Substitutions in a minibinder against an archaeal HIT domain-containing protein

A methionine on a β-strand of the target, a HIT domain-containing protein from Archaea, lay at the center of the site, next to a largely hydrophobic helix face. The starting 73-residue minibinder paired its fourth strand with that strand and laid its first helix against the target helix. All structures described here were modeled, and the effects on binding are estimates that have not been tested by experiment.

Target sequence: MFYQKILKNFRKKDFCPFCNSNSEFRIIENESAYITLARAPYVKNHLLVIPKRHILSLNNLTGNEKKEIFDLMLSGIKLLEKKYPAVQMQYKEGDLISAGKTIPHAHFHLVPKRKKTKEIKDKRKFLREGELIKKVNEVKNF

Starting binder sequence: MRLSREDIRFLIRFARLALRFKDRDDDDPPPVRSSYFDDDDGTIALYFDFNGNVTFYFKSSPNGIIIIIDIRR

The two are predicted to dock like this:
């Protein structure tokens, strides 16, 4: 399909949206990684922790990158905890990832939860840049 | 697709740090519930429950890796 051809291009660093993210969407960052809002969120205020280097697998992270990513994950969890009673971290890689919908670049999900939060993983809405910038600024001010 | 033993230990330490037990030593309190699964096809699954405040689930198989950490207040 045409969409899967687009995803194959994202395996190249020059076309990867996570490698070429607009810095205005970065909520917190350090030398190795950054936090942004998911553009097709499972829930409201779904965050991603994304290595800056174009890496496909967790196994390819250096020791320093792992340390900095975990520091950011803790920071993202603390930010979400200002508004939510729970946070779930999710990471998946390999052949069992959703067909055709995962950007080929390692990333960690921080999914805030209330009592019976229902995640939307199929038919998710893609946030346009204007809406995304507005929501990013809201999260920064938690 | 498999994580190293060091990576698995590092993820377990991360889950313990998320419990806000600031010590990164192995002397952290043990989980109140745990389970382990090891299959001949190379699948390993681990589950730890740290008193309902944090749960850690890890699965590694030839087909991929899943990590889920729940943190509650």
């Amino acid at each position: 399909m045409f969409y899967q051809k687009i995803l194959k291009n994202f395996r190249k660093k020059d076309f990867c949206p996570f490698c070429n993210s607009n810095s205005e969407f970065r909520i917190i960052e350090n030398e190795s990684a950054y936090i942004t809002l998911a553009r097709a969120p499972y829930v409201k205020n779904h965050l991603l922790v994304i290595p800056k280097r174009h890496i496909l697998s967790l196994n390819n992270l250096t020791g320093n990158e792992k340390k900095e990513i975990f520091d950011l994950m803790l920071s993202g969890i603390k930010l979400l905890e200002k508004k939510y009673p729970a946070v779930q971290m999710q990471y998946k890689e390999g052949d069992l990832i959703s067909a055709g919908k995962t950007i080929p670049h390692a990333h960690f999900h921080l999914v805030p939860k209330r009592k019976k939060t229902k995640e939307i993983k199929d038919k998710r809405k893609f946030l346009r840049e204007g809406e995304l910038i507005k929501k990013v600024n809201e999260v920064k001010n938690f | 697709m498999r994580l190293s033993r060091e990576d698995i230990r590092f993820l377990i330490r991360f889950a313990r740090l998320a419990l806000r037990f600031k010590d990164r030593d192995d002397d952290d309190p043990p989980p109140v519930r745990s389970s382990y699964f090891d299959d001949d096809d190379g699948t390993i699954a681990l589950y730890f429950d740290f008193n309902g405040n944090v749960t850690f689930y890890f699965k590694s198989s030839p087909n991929g890796i899943i990590i889920i950490i729940d943190i509650r207040r």

Each mutant was made from the baseline, the best design up to that point, and compared with it. All substitutions were in the binder.

The first mutant combined G64S and I67Q in the fourth strand. G64 had only grazed target E93 and G94, while I67 had packed against target M89 and Y91 and paired with the Y91 backbone. Applied to this binder, the substitutions were predicted to be highly detrimental to binding. No reliable pose emerged. A polar glutamine may have suited this hydrophobic surface poorly, although the serine could also have contributed.

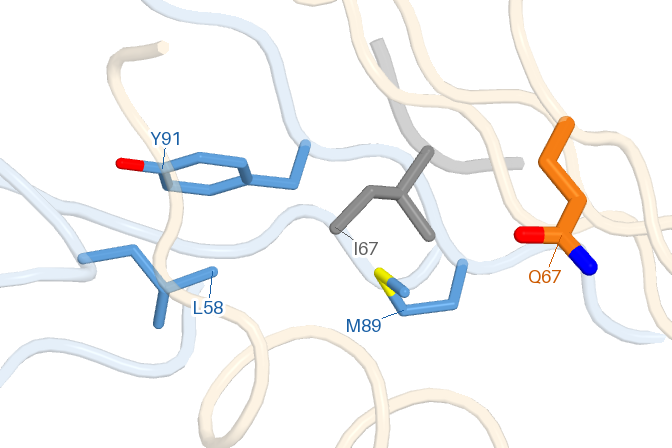
I67Q laid onto the baseline pose near target L58, M89 and Y91, with the old side chain gray, the new one orange and target residues blue. Each close-up shows one of several predicted models, with close polar atoms joined by dashes; only those that persist from model to model count as bonds in the text.

L3V and I71L altered a loop residue resting on target L58 and a strand residue that touched target I77 and hydrogen-bonded to the V87 backbone. With both applied, predicted binding was reduced. V3 merely brushed target N59. L71 kept the isoleucine's contacts, but neighboring D70 lost its hold on target Q88. Valine may have been too short to reach L58, and leucine, which lacks β-branching, may have supported the strand less well.

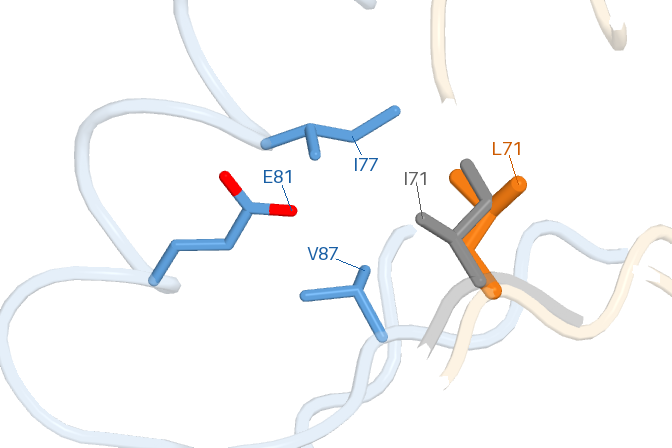
I71L with target I77, E81 and V87.

F10M, R20K and I69H were evaluated together. F10 had lain against target K66 and F70, R20 had formed a salt bridge with target E81, and I69 had met target M89 through both backbone and side chain. The result was predicted to be a much looser binder than the baseline. The complex could not be modeled with confidence. A polar ring beside M89 was a plausible cause, but was not tested alone.

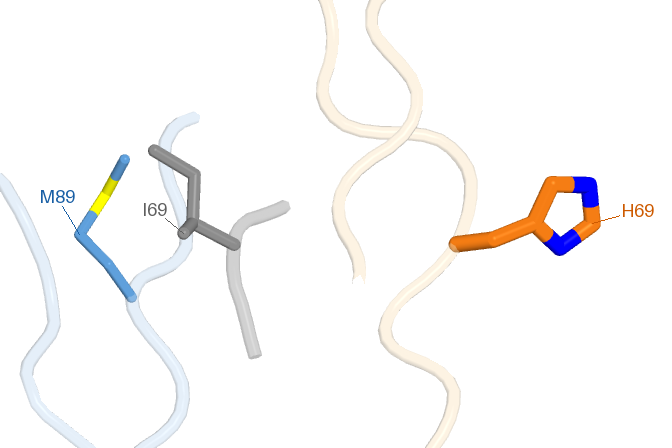
I69H laid onto the baseline pose beside target M89.

R2F, D7E and L11I replaced residues that had, respectively, hydrogen-bonded through the backbone to target N59, formed a salt bridge with target K66 and packed against target F70. Relative to the baseline, they seemed to disfavor complex formation in the model. None of the new residues held a steady contact, and binder M1, L3 and F14 also lost packing. Even conservative changes in length or branching may have unseated this end of the helix.

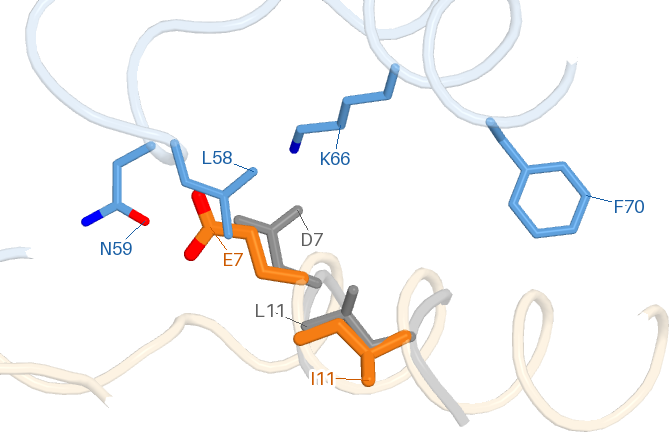
D7E and L11I with target L58, N59, K66 and F70.

M1N was paired with I69W; the methionine had touched target E93, and the isoleucine target M89. According to the prediction, the pair made the binder worse at holding the target. N1 found no lasting partner. W69 kept its M89 contacts and reached target F70 and I77, and binder F21 gained L74, but F10 lost F70 and F14 lost L74. The bulky indole probably won its contacts by displacing the binder helix.

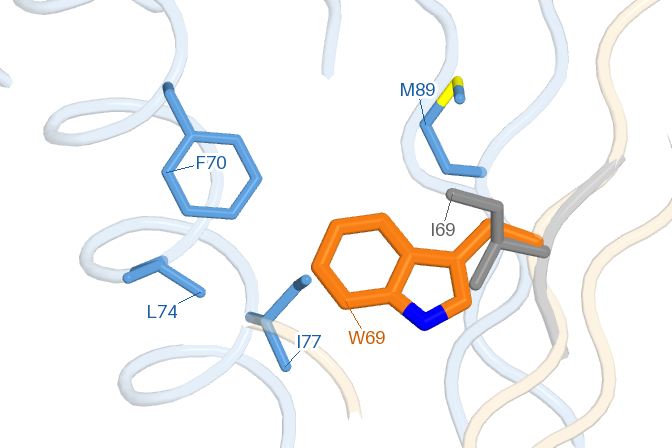
I69W with target F70, L74, I77 and M89.

L3M, R20H and I69Y changed the residues facing target L58, E81 and M89, respectively. This combination was predicted to harm binding severely. No dependable pose was obtained. Histidine, being mostly uncharged, would be a weak partner for E81, and tyrosine may have crowded M89, but the effects could not be separated.

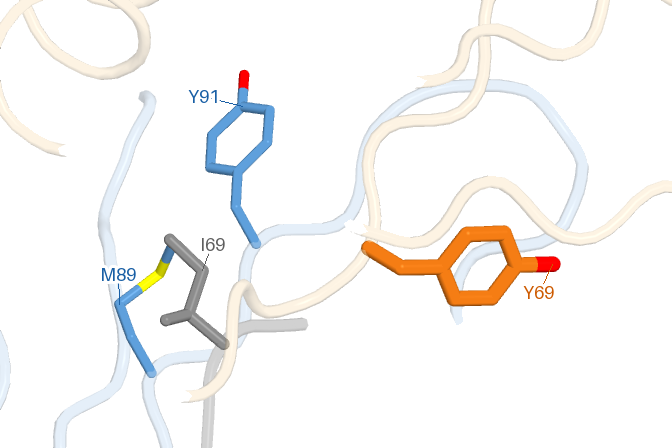
I69Y laid onto the baseline pose near target M89 and Y91.

The next mutant carried L17V, I65L and I71E. L17 had packed against target L74, I65 had paired with and rested on target E93, and I71 had touched target I77 and paired with V87. With these applied, expected binding fell sharply. The binder's placement was uncertain. One likely difficulty was a carboxylate next to hydrophobic I77 and acidic E81.

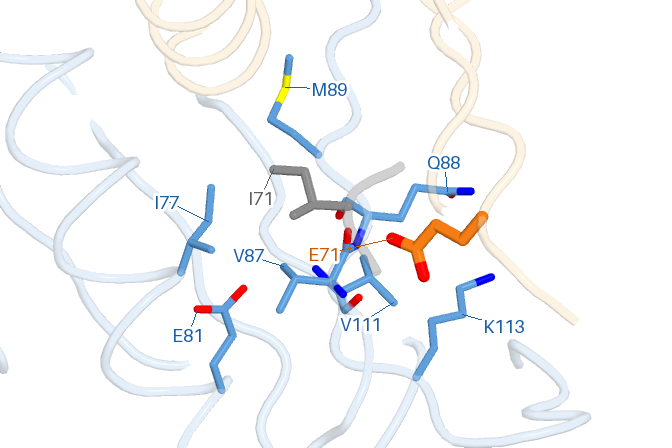
I71E laid onto the baseline pose among target residues including I77, E81, V87 and M89.

I67V and R73K shortened two side chains. I67 had contacted target M89 and Y91, while R73 had formed a salt bridge with target E81 and a backbone hydrogen bond with P85. The resulting mutant was predicted to bind more tightly and became the baseline. V67 gave up M89 but kept its packing and pairing with Y91. K73 traded the salt bridge for a hydrogen bond to the E81 backbone and lay against E81 and P85, still pairing with the latter. Binder L11 gained target L58. Valine preserved a hydrophobic, strand-favoring side chain and lysine may have fitted the end of the site better, though neither could be credited separately.

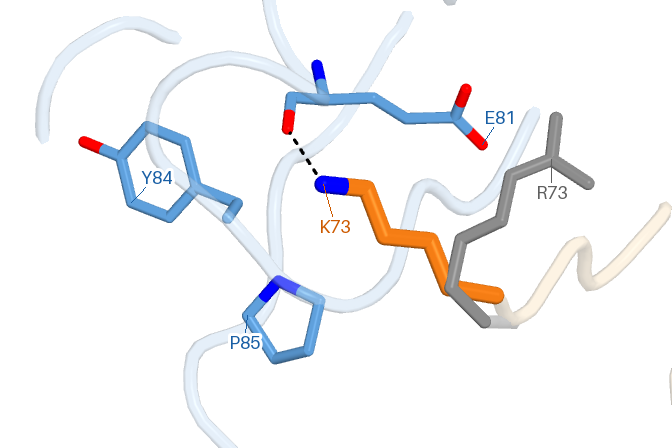
R73K with target E81, Y84 and P85.

I69H, D70N and I71W altered consecutive strand positions, which had contacted target M89, Q88, and I77 and V87, respectively. Relative to the new baseline, the model indicated that they strongly disfavored complex formation. It produced no trustworthy pose. Two rings on the same face of the strand may have left too little room for backbone pairing.

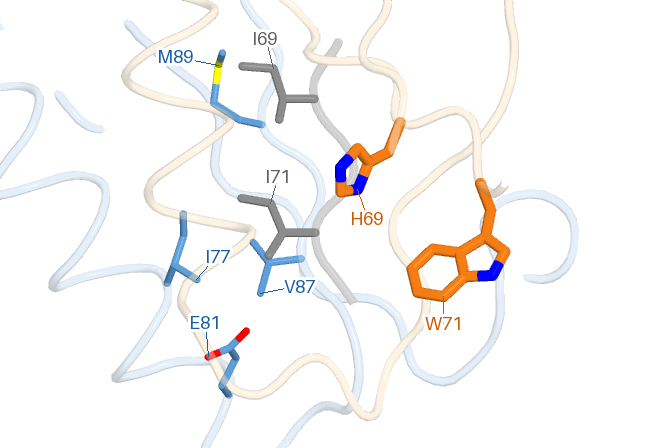
I71W and I69H laid onto the baseline pose near target I77, E81, V87 and M89.

L11V and F14M both fell in the helix, where L11 had touched target L58 and F14 had spanned target F70, M73, L74 and I77. According to the prediction, they made the binder far worse at holding the target. V11 had no stable contact. M14 retained only M73 and reached instead to target M89 and F108, while binder F10 also met F108. This suggested that the helix had shifted without the broad phenyl ring and the leucine to seat it.

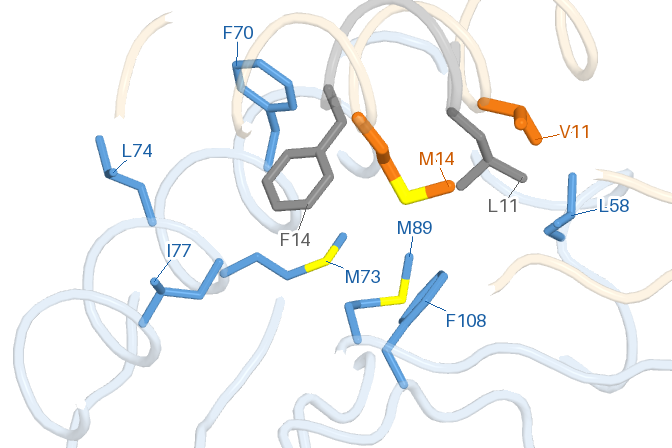
F14M and L11V with target L58, F70, M73, L74, I77, M89 and F108.

R2G, F10D and I71V followed. R2 had no steady contact in this baseline, F10 lay against target K66 and F70, and I71 still met target I77 and V87. Applied to this binder, the set was predicted to benefit binding, and all three substitutions were carried forward. G2 skimmed target N59 and E93, D10 formed a salt bridge with K66 while still touching F70, and V71 kept the isoleucine's contacts. Binder D7 gained a hydrogen bond to N59 and L11 regained F70, although F14 lost I77 and L17 lost F70. Charge pairing with K66 was a plausible source of the gain, but was not isolated.

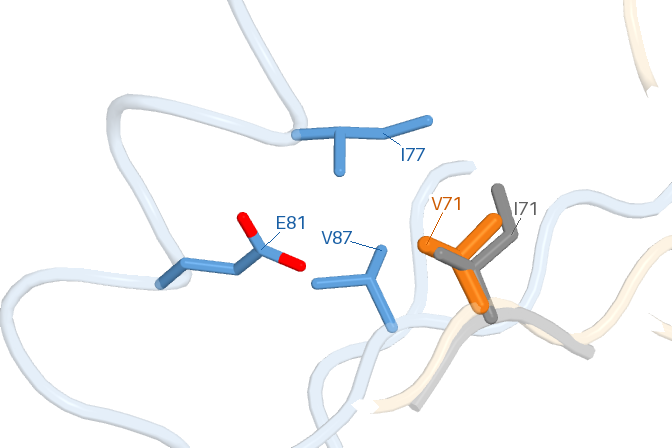
I71V with target I77, E81 and V87.

L3A and I65F replaced a leucine now packed against target L58 and Y91 and an isoleucine paired with the target E93 backbone. With both applied, modeled binding was greatly reduced. A3 lost the leucine's contacts, while F65 kept the pairing and packed against Y91 and E93. The hydrogen bond to target N59 passed from binder D7 to S4, and binder F21 and N63 lost target L74 and L96. The new ring apparently could not compensate for the missing leucine, or itself disturbed the fit.

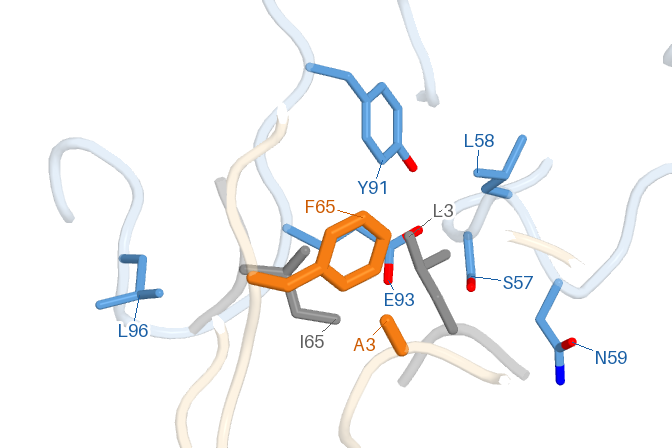
I65F and L3A with target S57, L58, N59, Y91, E93 and L96.

L11F, N53L and I66E were assessed together. L11 had packed against target L58 and F70, N53 had no steady target contact, and I66 had rested on target I97. The product was computed to be a much looser binder. F11 added target M89, Y91 and F108 to the leucine's contacts, L53 remained unengaged, and E66 moved to target K92. Binder D7 lost N59, and K73 no longer packed against E81. The larger ring may have wedged the helix out of place, or the glutamate may have weakened the strand.

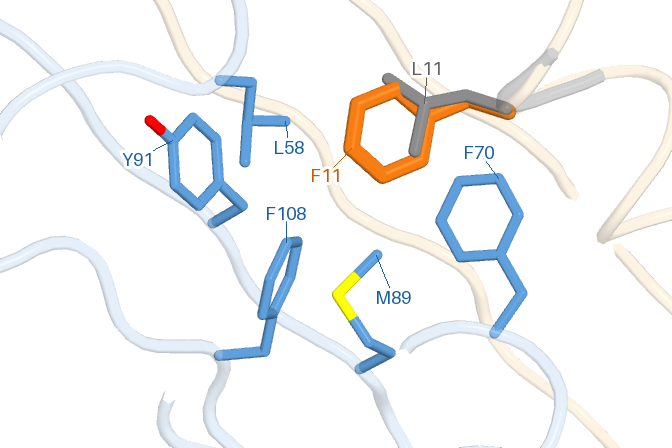
L11F with target L58, F70, M89, Y91 and F108.

D38L changed a first-strand residue with no steady target contact, and N63R a loop residue that had packed against target L96. Relative to the baseline, the pair seemed in the model to weigh heavily against complex formation. L38 did not engage the target, and R63 only skirted target residues E93 to L96. Binder D7 lost N59 and I66 lost I97. These contacts did not readily explain so large a decline.

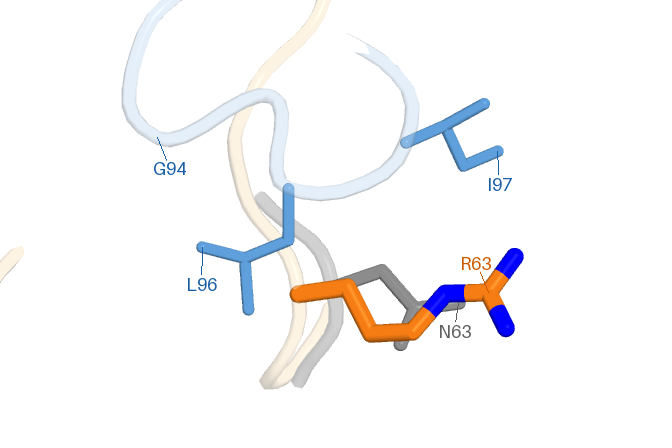
N63R with target G94, L96 and I97.

N63R was also combined with L17R and I65T. L17 had only lightly touched target L74, N63 had rested on target L96, and I65 had paired with target E93. According to the prediction, the binder was about as good at holding the target as before, and the baseline was retained. R17 formed a salt bridge with target D71 and packed against L74, R63 touched L96 and paired with the D95 backbone, and T65 preserved the E93 pairing. Binder R20 replaced K22 as the salt-bridge partner of E81, F21 lost L74, and I66 moved from I97 to K92. Gains and losses may have canceled. Tolerance of R63 here suggested that D38L had contributed to the preceding result.

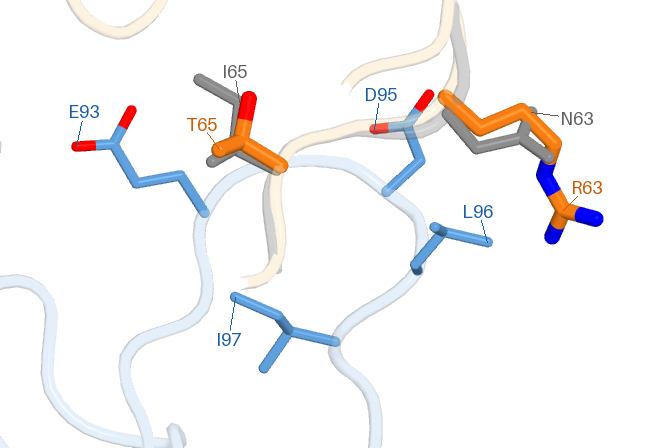
N63R and I65T with target E93, D95, L96 and I97.

L17R, I66E and I69L replaced residues that had grazed target L74, packed against target I97 and engaged target M89, respectively. Applied to this binder, they were predicted to be very detrimental to binding. R17 again met D71 and L74, E66 formed a salt bridge with target K92, and L69 kept the M89 contacts, while binder F21 lost L74 and K22 lost E81. Because R17 had been tolerated before, the likelier cause was the removal of two β-branched residues from the pairing strand.

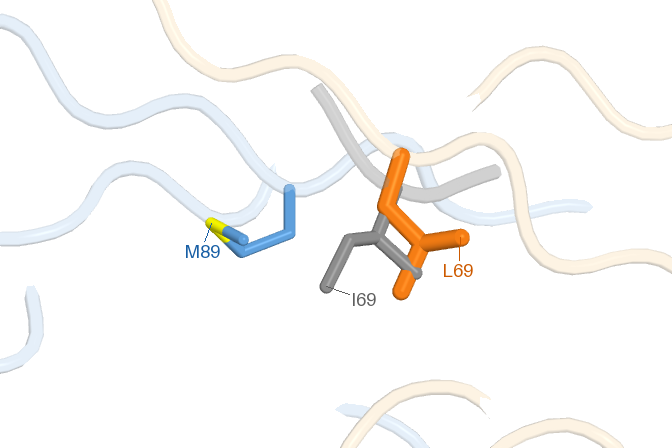
I69L with target M89.

The best design overall carried R2G, F10D, I67V, I71V and R73K. It was predicted to bind far better than the starting design, and its interface was modeled with confidence.

Final binder sequence: MGLSREDIRDLIRFARLALRFKDRDDDDPPPVRSSYFDDDDGTIALYFDFNGNVTFYFKSSPNGIIVIIDVRK

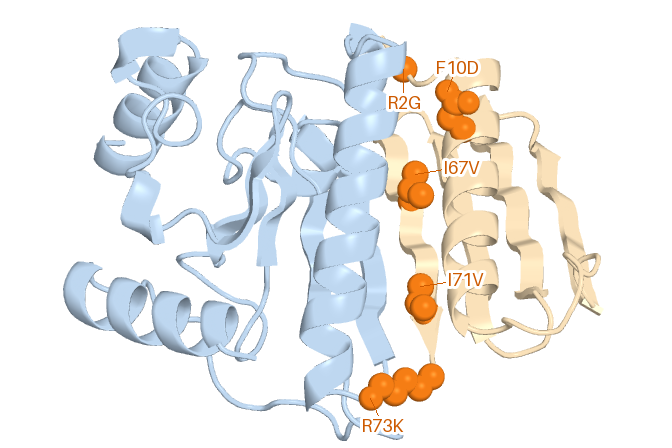
The whole final complex, with the target pale blue, the binder pale orange and side chains that differ from the start as orange spheres.

Taken together, the predictions favored a binder strand whose positions 65, 67, 69 and 71 paired with the backbone of target E93, Y91, M89 and V87. Compact, β-branched side chains suited these positions: valine at 67 and 71, isoleucine at 69, and isoleucine or possibly threonine at 65. Every mutant that put leucine, a ring, glutamine or glutamate at one of them was predicted to bind less well, as were both with glutamate at 66. Since substitutions were always made in groups, these preferences remained inferences.

Beside the strand, the models favored leucines at binder positions 3 and 11 against target L58, Y91 and F70, and phenylalanine at 14 against target F70, M73 and L74. At the rim they favored aspartates at 7 and 10 facing target K66, and lysine at 73 beside target E81 and P85. They argued against shrinking the hydrophobic anchors at 3 and 11, and against adding bulk in the center, where extra contacts came with losses elsewhere.